# Nanobody replacements against a PEGA domain-containing protein

Target, a PEGA domain-containing protein or one domain of it: MWMSADAYVNQAPSAGAPARRAEPVTPSDTVDLTTYAKALYLGSGGDLTVIPASGGSAVTLKAHAPGYAPIQVRRVLATGTTATFIVALSD

Starting nanobody (VHH): EVQLVESGGGLVQPGRSLTLSCAASGSISSIDFLGWYRQAPGKQRELVAAIVNGEPNYADSVKGRFTISRDNAKNSIYLQMNSLRPEDTALYYCARVDLRHMKPPYWGQGTQVTVSS

Computed backbone of the complex, before any changes:
């Protein structure tokens, strides 16, 4: 039996699970979100530069379409972000 | 199914004002994202104004000229458009997004705004 596949399928929380909060984001190069996001919504698309919730270096998602970005993040950077109307979804 | 019906569009001269209205068939009081999109011919649909968790936000191109508001008792959303310019010519859509359940945007058929001399 494929052990990690079974655990992954049965235990993975989905980005589609209901959020309890939806908060507008002001991108910042120095300040983390008050509550880490389980996903973002982009009212208008563009580049999106974030620090993932796991930490580490910033990651840029180029030319992201408007809509949901199912990535858990701790910060949305002003530098490298051209998407607008960004909303952080959290529990 | 929630329906959204936009109204108030028309032909206006540059520098004039219009108020767009959007009537929802159901309650909007619990909806965290209410917005107005527009789409000009040959262009992609763009969000011009939104109320996110009760806070209005605007695209830079309309900031200071447009005001979004809502009336929960009437299940209605409004867009006051002042100092209209020819580049504001577009089909305007009212939209709602159930962000907490990560649903896609829902919007109506639109109302045409044409700004021309």
């Amino acid at each position: 039996m494929w052990m990690s596949a079974d655990a992954y399928v049965n235990q993975a929380p989905s980005a589609g699970a209901p959020a309890r909060r939806a908060e507008p984001v002001t991108p910042s190069d120095t300040v983390d979100l008050t509550t880490y996001a389980k996903a973002l919504y982009l009212g208008s698309g563009g580049d999106l530069t974030v620090i993932p919730a796991s930490g580490g270096s910033a990651v840029t998602l180029k030319a992201h379409a408007p809509g949901y970005a199912p990535i858990q993040v701790r910060r949305v950077l002003a530098t490298g972000t051209t998407a607008t109307f960004i909303v952080a979804l959290s529990d | 199914e929630v329906q959204l019906v936009e109204s108030g569009g028309g032909l206006v001269q540059p520098g004039r004002s219009l108020t767009l209205s959007c009537a929802a068939s159901g309650s909007i009081s619990s909806i965290d994202f209410l917005g107005w999109y527009r789409q000009a011919p040959g262009k992609q649909r763009e969000l011009v104004a939104a109320i996110v968790n009760g806070e209005p936000n605007y695209a830079d191109s309309v900031k200071g000229r447009f005001t979004i508001s809502r009336d929960n008792a009437k299940n209605s959303i409004y867009l006051q458009m002042n100092s209209l310019r020819p580049e504001d010519t577009a089909l305007y859509y009212c939209a709602r997004v159930d962000l907490r359940h990560m649903k896609p945007p829902y919007w109506g058929q639109g109302t045409q705004v044409t700004v021309s001399s």

The target site centers on a hydrophobic surface formed by strand residues Tyr41, Val87 and Leu89 and loop residues Tyr68 and Phe85. Alongside it, the target segment from Pro18 to Pro24 offers both side chains and exposed backbone. Numbering is sequential along each chain and follows no antibody scheme.

All structures are predicted, and the binding outcomes are computed from them rather than measured. Each candidate is compared with the working design, the best one so far.

## Ala59Trp

Binder Ala59 in CDR2 rests against target Phe85. With tryptophan here, predicted affinity is lower. Trp59 only grazes target Thr84 and Phe85, and the binder loses contacts with target Ala22, Glu23 and Val87, suggesting that the bulky ring shifts the fit.

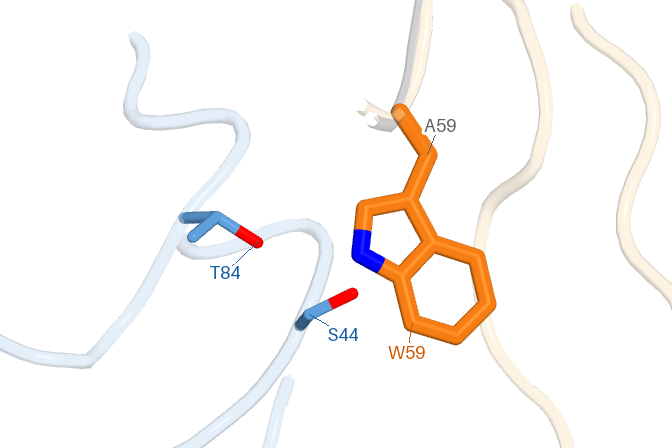
Ala59Trp near target Ser44 and Thr84, with the old binder laid onto the new pose, the old side chain gray, the new one orange and target residues blue. In every panel, a dashed line is a polar contact in that particular model; the description keeps to bonds found in a majority of the models.

## Met102Phe

Binder Met102 in CDR3 touches target Tyr68 and Leu89. Phenylalanine is favored by the calculation and enters the working design. It keeps both contacts and adds target Ala39, probably because a rigid ring fills this hydrophobic patch better. Elsewhere, binder Glu55 meets target Pro24, while binder Asn53 loses its hydrogen bond to target Glu23.

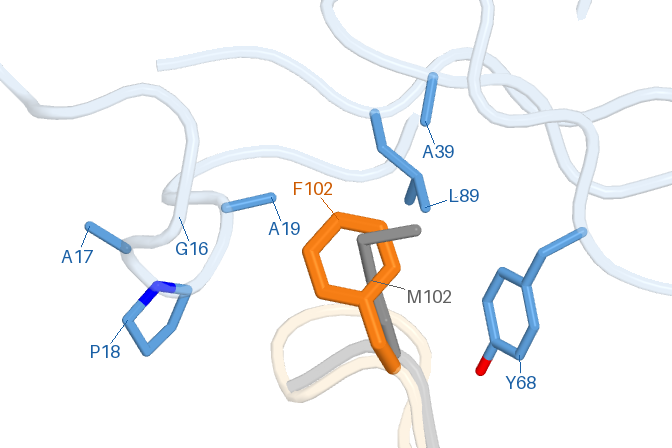
Met102Phe with target Pro18, Ala39, Tyr68 and Leu89.

## Lys103Arg

Binder Lys103 in CDR3 makes a backbone hydrogen bond to target Tyr68. Arginine leaves predicted affinity about the same and is not adopted. The bond persists, as expected for a contact that does not use the binder's side chain.

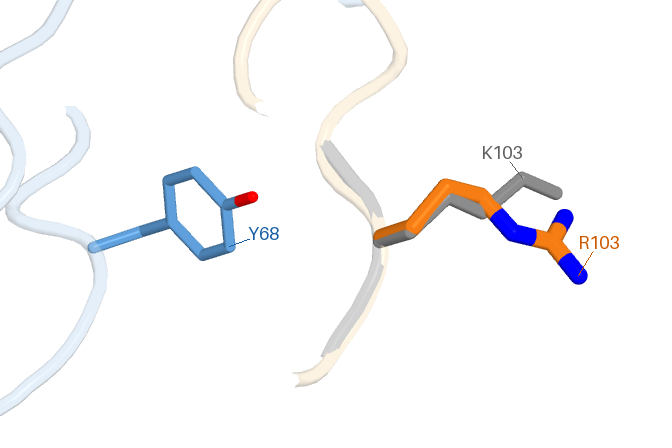
Lys103Arg beside target Tyr68.

## Ala50Ser + Val52Gln + Tyr58Ile + Arg100Glu

In the binder's CDR2, Ala50 contacts target Phe85, Tyr58 brushes the same ring, and Val52 lies against target Pro24 and Val87. In CDR3, Arg100 touches target Ala19 through Arg21 and shares a backbone hydrogen bond with Ala19.

The combination is strongly disfavored by the calculation, and no reliable pose emerges. Polar groups on hydrophobic surface or the charge reversal could be responsible, but their effects cannot be separated.

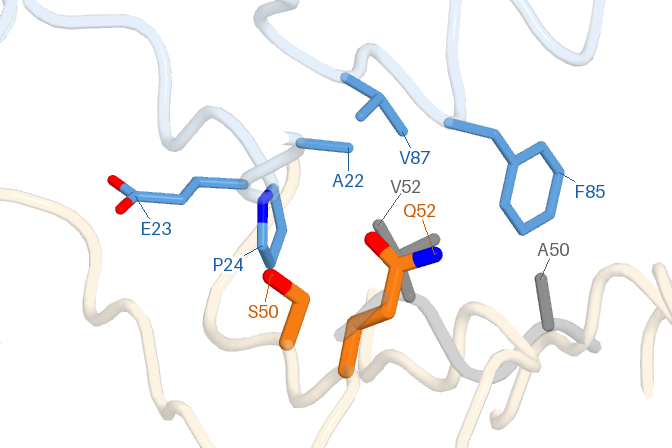
Val52Gln and Ala50Ser with target Pro24, Phe85 and Val87.

## Ala59Lys

Lysine replaces the binder's small Ala59, which touches target Phe85. The calculation is essentially indifferent, so alanine stays. Lys59 makes only marginal contact with the ring, and its flexible chain may turn toward solvent.

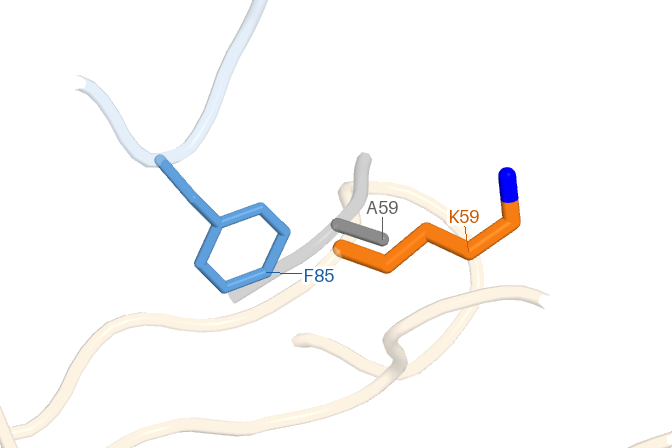
Ala59Lys beside target Phe85.

## Ala59Gln

The same binder alanine, against target Phe85, becomes an uncharged glutamine. Predicted binding hardly changes, and the replacement is not kept. Gln59 just skims Phe85, which suggests that close packing here contributes little.

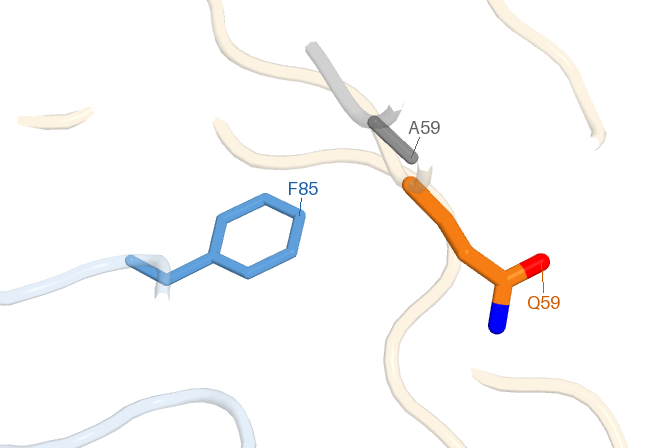
Ala59Gln beside target Phe85.

## Ala59Ser

Serine adds a hydroxyl where binder Ala59 meets target Phe85. This is computed to be neutral, and alanine remains. Ser59 preserves the contact. The position seems to accept small or flexible side chains more readily than a large, rigid ring.

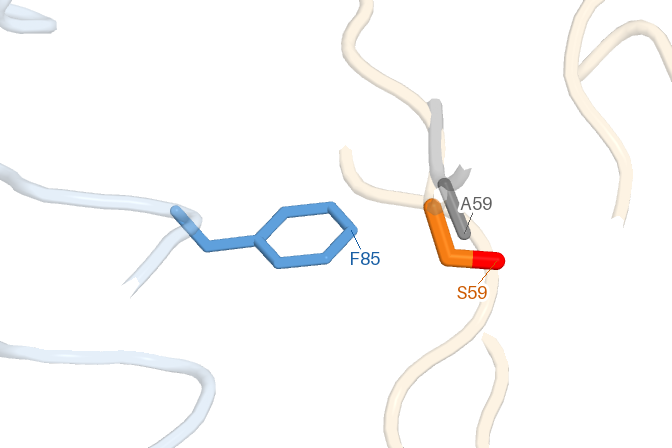
Ala59Ser beside target Phe85.

## Asn57Gln

Binder Asn57 in CDR2 also lies against target Phe85. With glutamine, predicted affinity is higher, and the replacement is carried forward. Gln57 still touches Phe85, while binder Phe102 gains target Lys38. The extra methylene may let the interface settle better, although the local contacts do not explain the gain.

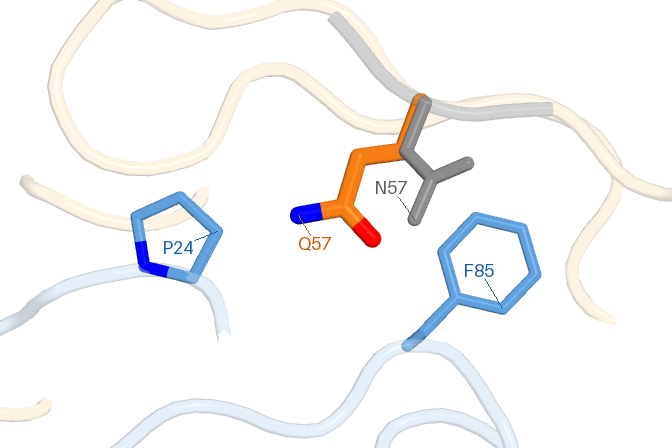
Asn57Gln with target Pro24 and Phe85.

## Ile31Leu

Binder Ile31 in CDR1 has no consistent contact with the target. Its isomer leucine is predicted to improve binding and joins the working design.

Leu31 lies along target Arg20, Arg21 and Ala22, so moving the branch away from the backbone plausibly helps it reach this strand. Binder Phe33 gains target Phe85, and binder Gln57 gains target Pro24. In exchange, target Ala22 loses its contacts with binder Asp32 and Leu99 and its hydrogen bond with binder Asn53.

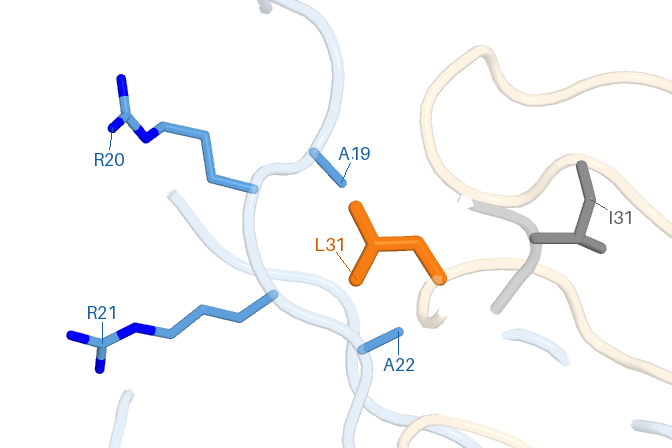
Ile31Leu with target Ala19 through Ala22, the old binder laid onto the new pose.

## Phe33Asp

Binder Phe33 in CDR1 covers target Tyr41, Gly43, Phe85 and Val87. Aspartate is computed to be highly unfavorable, and the binder can no longer be placed with confidence. The likely cost is losing a ring from the hydrophobic center, perhaps compounded by burying a charge.

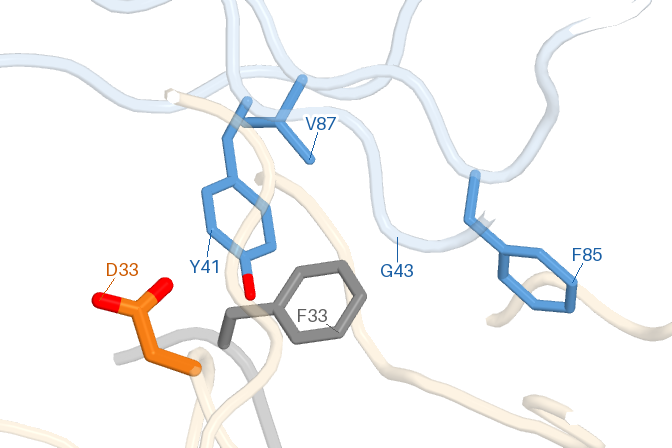
Phe33Asp laid onto the earlier design's pose, with target Tyr41, Gly43, Phe85 and Val87.

## Glu55Val

Binder Glu55 in CDR2 leans on target Pro24. Valine makes no appreciable difference to predicted affinity, so the working design stands. Val55 keeps the proline contact while binder Gln57 loses it. The charge at position 55 appears dispensable.

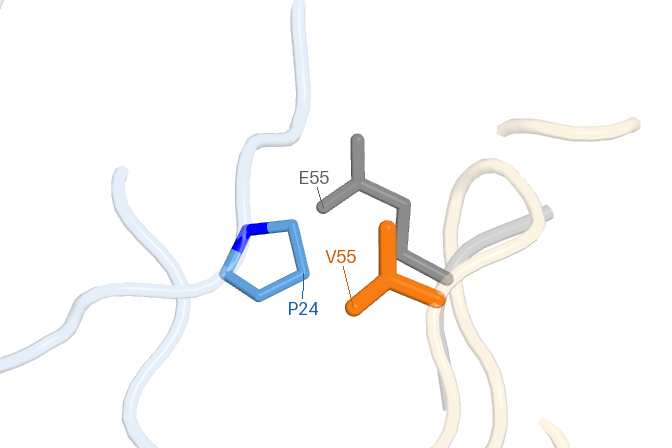
Glu55Val beside target Pro24.

## Lys103Arg

Binder Lys103, bonded through its backbone to target Tyr68, again becomes arginine, now alongside Gln57 and Leu31. The computed result is about level with the working design, which keeps lysine. Arg103 makes the same bond and adds no contact.

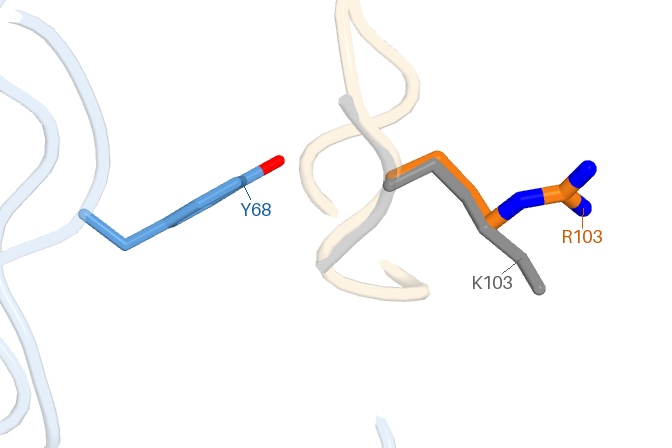
Lys103Arg with target Tyr68.

## Ser30Asp + Glu55Val + Val97Thr + Lys103Arg

Binder Ser30 in CDR1 has no stable target contact. Binder Glu55 touches target Pro24, Val97 in CDR3 touches target Tyr41, and the Lys103 backbone bonds to target Tyr68. Together the replacements are favored by the calculation, and all four are carried forward.

Each position keeps its contact pattern, and binder Phe102 gains target Pro18. Since Glu55Val and Lys103Arg are neutral alone, the benefit may come from Asp30, Thr97 or the combination. The contacts do not settle which.

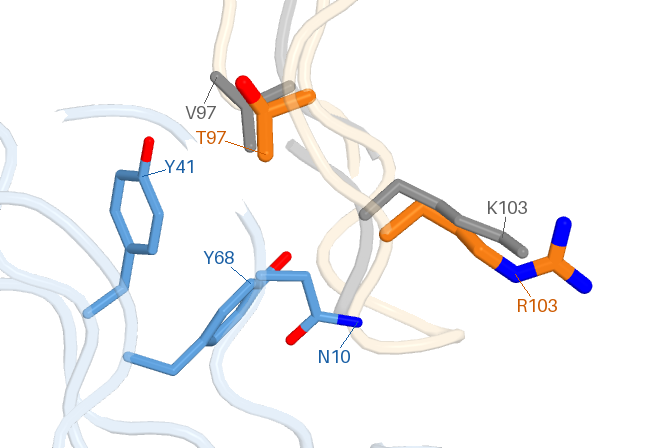
Val97Thr and Lys103Arg with target Asn10, Tyr41 and Tyr68.

## Phe33Ala

Alanine removes the ring with which binder Phe33 spans target Tyr41, Gly43, Phe85 and Val87. Predicted affinity is far lower, with no dependable pose. Because alanine brings no charge, loss of the ring's packing is the simplest explanation for both this result and that of aspartate.

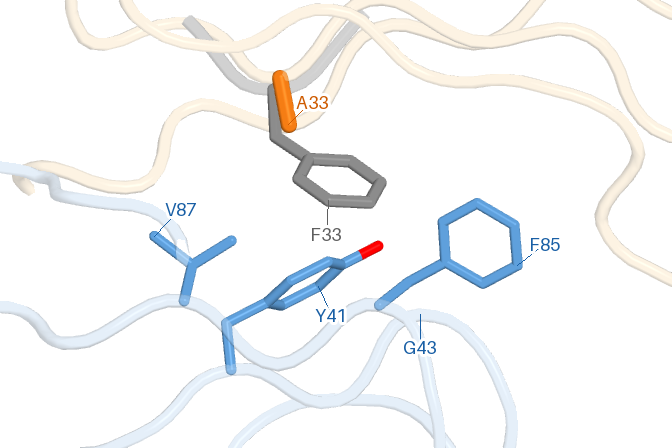
Phe33Ala with target Tyr41, Gly43, Phe85 and Val87.

## Phe33Ile + Thr97Phe + Arg100Ile + Pro104His

Binder Phe33 sits on the hydrophobic center, sharing target Tyr41 with binder Thr97. Further along CDR3, Arg100 bonds to the backbone of target Ala19, and Pro104 touches target Asn10. The set is predicted to impair binding severely, leaving the pose uncertain. Losing Phe33 may be enough to explain this, although the other replacements could contribute.

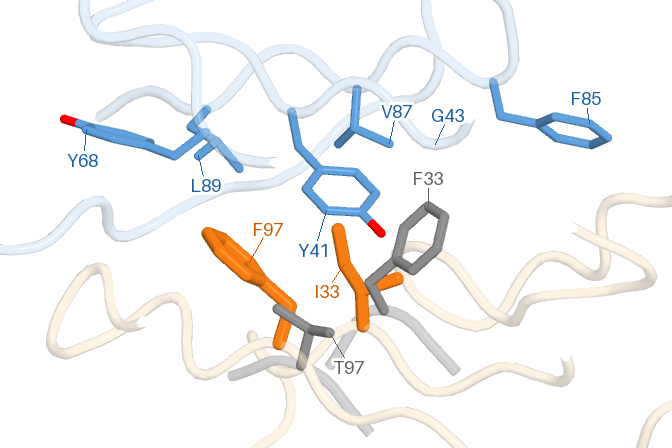
Phe33Ile and Thr97Phe with target Tyr41, Tyr68, Phe85 and Val87.

## Leu99Phe + Arg100Leu + Phe102Ser + Pro104Asp

All four positions belong to the binder's CDR3. Leu99 contacts target Tyr41, Tyr68, Val87 and Leu89, and Phe102 reaches target Pro13, Pro18, Ala19, Lys38, Ala39, Tyr68 and Leu89. Arg100 bonds to target Ala19, and Pro104 meets target Asn10. The calculation strongly disfavors this candidate.

Phe99 keeps the leucine's partners and adds target Ala22, but Ser102 only grazes Tyr68 and Asp104 has no steady partner. The backbone bonds from binder positions 100 and 103 disappear, although binder Thr97 gains a hydrogen bond to target Tyr41. Removing the Phe102 ring plausibly loosens the loop, but that replacement is not tested alone.

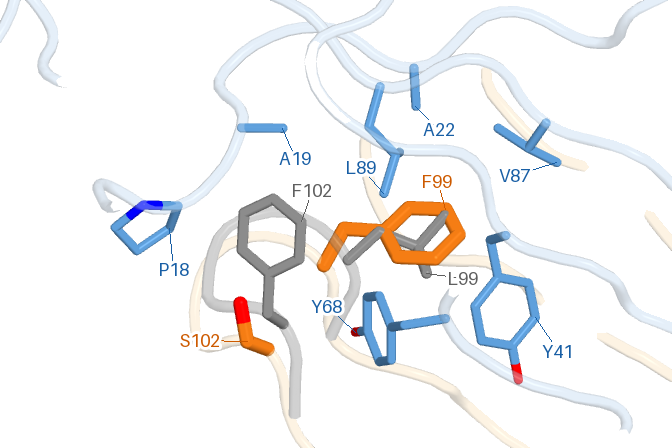
Leu99Phe and Phe102Ser with target Pro18, Ala22, Tyr41, Tyr68 and Leu89.

## Gln57Val

Binder Gln57 rests on target Phe85. Valine is computed to be very unfavorable. It still touches Phe85, so the contacts do not account for the drop. Unlike asparagine and glutamine, valine branches next to the backbone and lacks an amide, and either difference could matter.

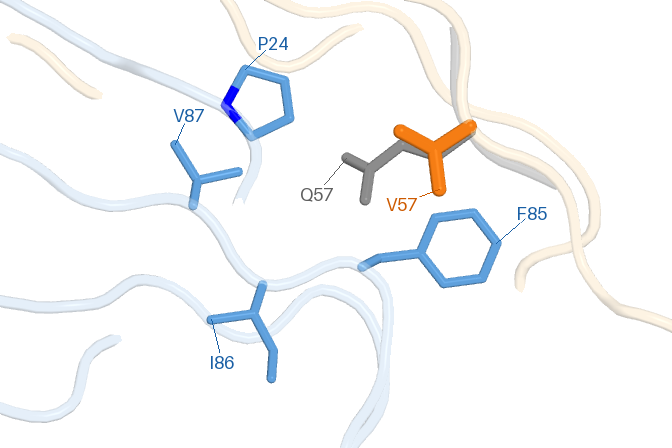
Gln57Val with target Pro24, Phe85, Ile86 and Val87.

## Gln57Leu + Leu99Arg + Arg100Gln + Pro105Asn

Binder Gln57 contacts target Phe85, while in CDR3 Leu99 occupies the hydrophobic center, Arg100 bonds to target Ala19, and Pro105 has no lasting contact. Predicted affinity is much lower with these replacements, and no trustworthy pose results. A charge in place of Leu99 is a plausible cause, as is losing the amide at position 57, but neither is isolated here.

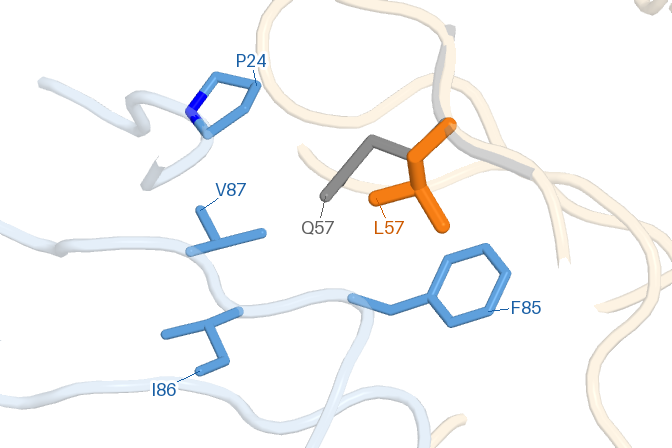
Gln57Leu laid onto the earlier design's pose, with target Pro24, Phe85, Ile86 and Val87.

## The final design

The best design overall is the working design reached with Ser30Asp + Glu55Val + Val97Thr + Lys103Arg, which also carries Met102Phe, Asn57Gln and Ile31Leu. Its predicted affinity is far higher than that of the starting nanobody, and its interface is modelled with confidence.

Final sequence: EVQLVESGGGLVQPGRSLTLSCAASGSISDLDFLGWYRQAPGKQRELVAAIVNGVPQYADSVKGRFTISRDNAKNSIYLQMNSLRPEDTALYYCARTDLRHFRPPYWGQGTQVTVSS

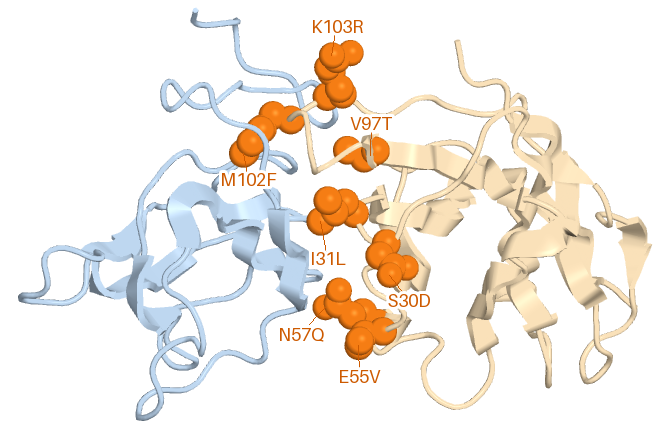
The final complex, with the target pale blue, the binder pale orange and side chains that differ from the start as orange spheres.

## What this target wants from a binder

The predictions favor hydrophobic coverage of the target's center. Binder Phe33 covers target Tyr41, Phe85 and Val87, binder Leu99 sits among target Tyr41, Tyr68, Val87 and Leu89, and an aromatic ring at binder position 102 links target Tyr68 and Leu89 to the Pro18 loop. At the edges, they favor binder Leu31 along target Arg20 to Ala22 and binder Gln57 beside target Phe85.

Modelled hydrogen bonds rely on backbone atoms, joining binder Asn53 to target Ala22, binder Arg100 to target Ala19, and binder Asp98 and Arg103 to target Tyr68. There is latitude at binder position 55 (glutamate or valine), 103 (lysine or arginine) and 59 (small or flexible residues).

The predictions argue against a small or acidic residue at binder position 33, valine at 57 and tryptophan at 59. Combinations that put polar residues at 50 and 52, at 99 or at 102 are also disfavored. Each of these replaces Arg100 too, so the individual costs remain uncertain.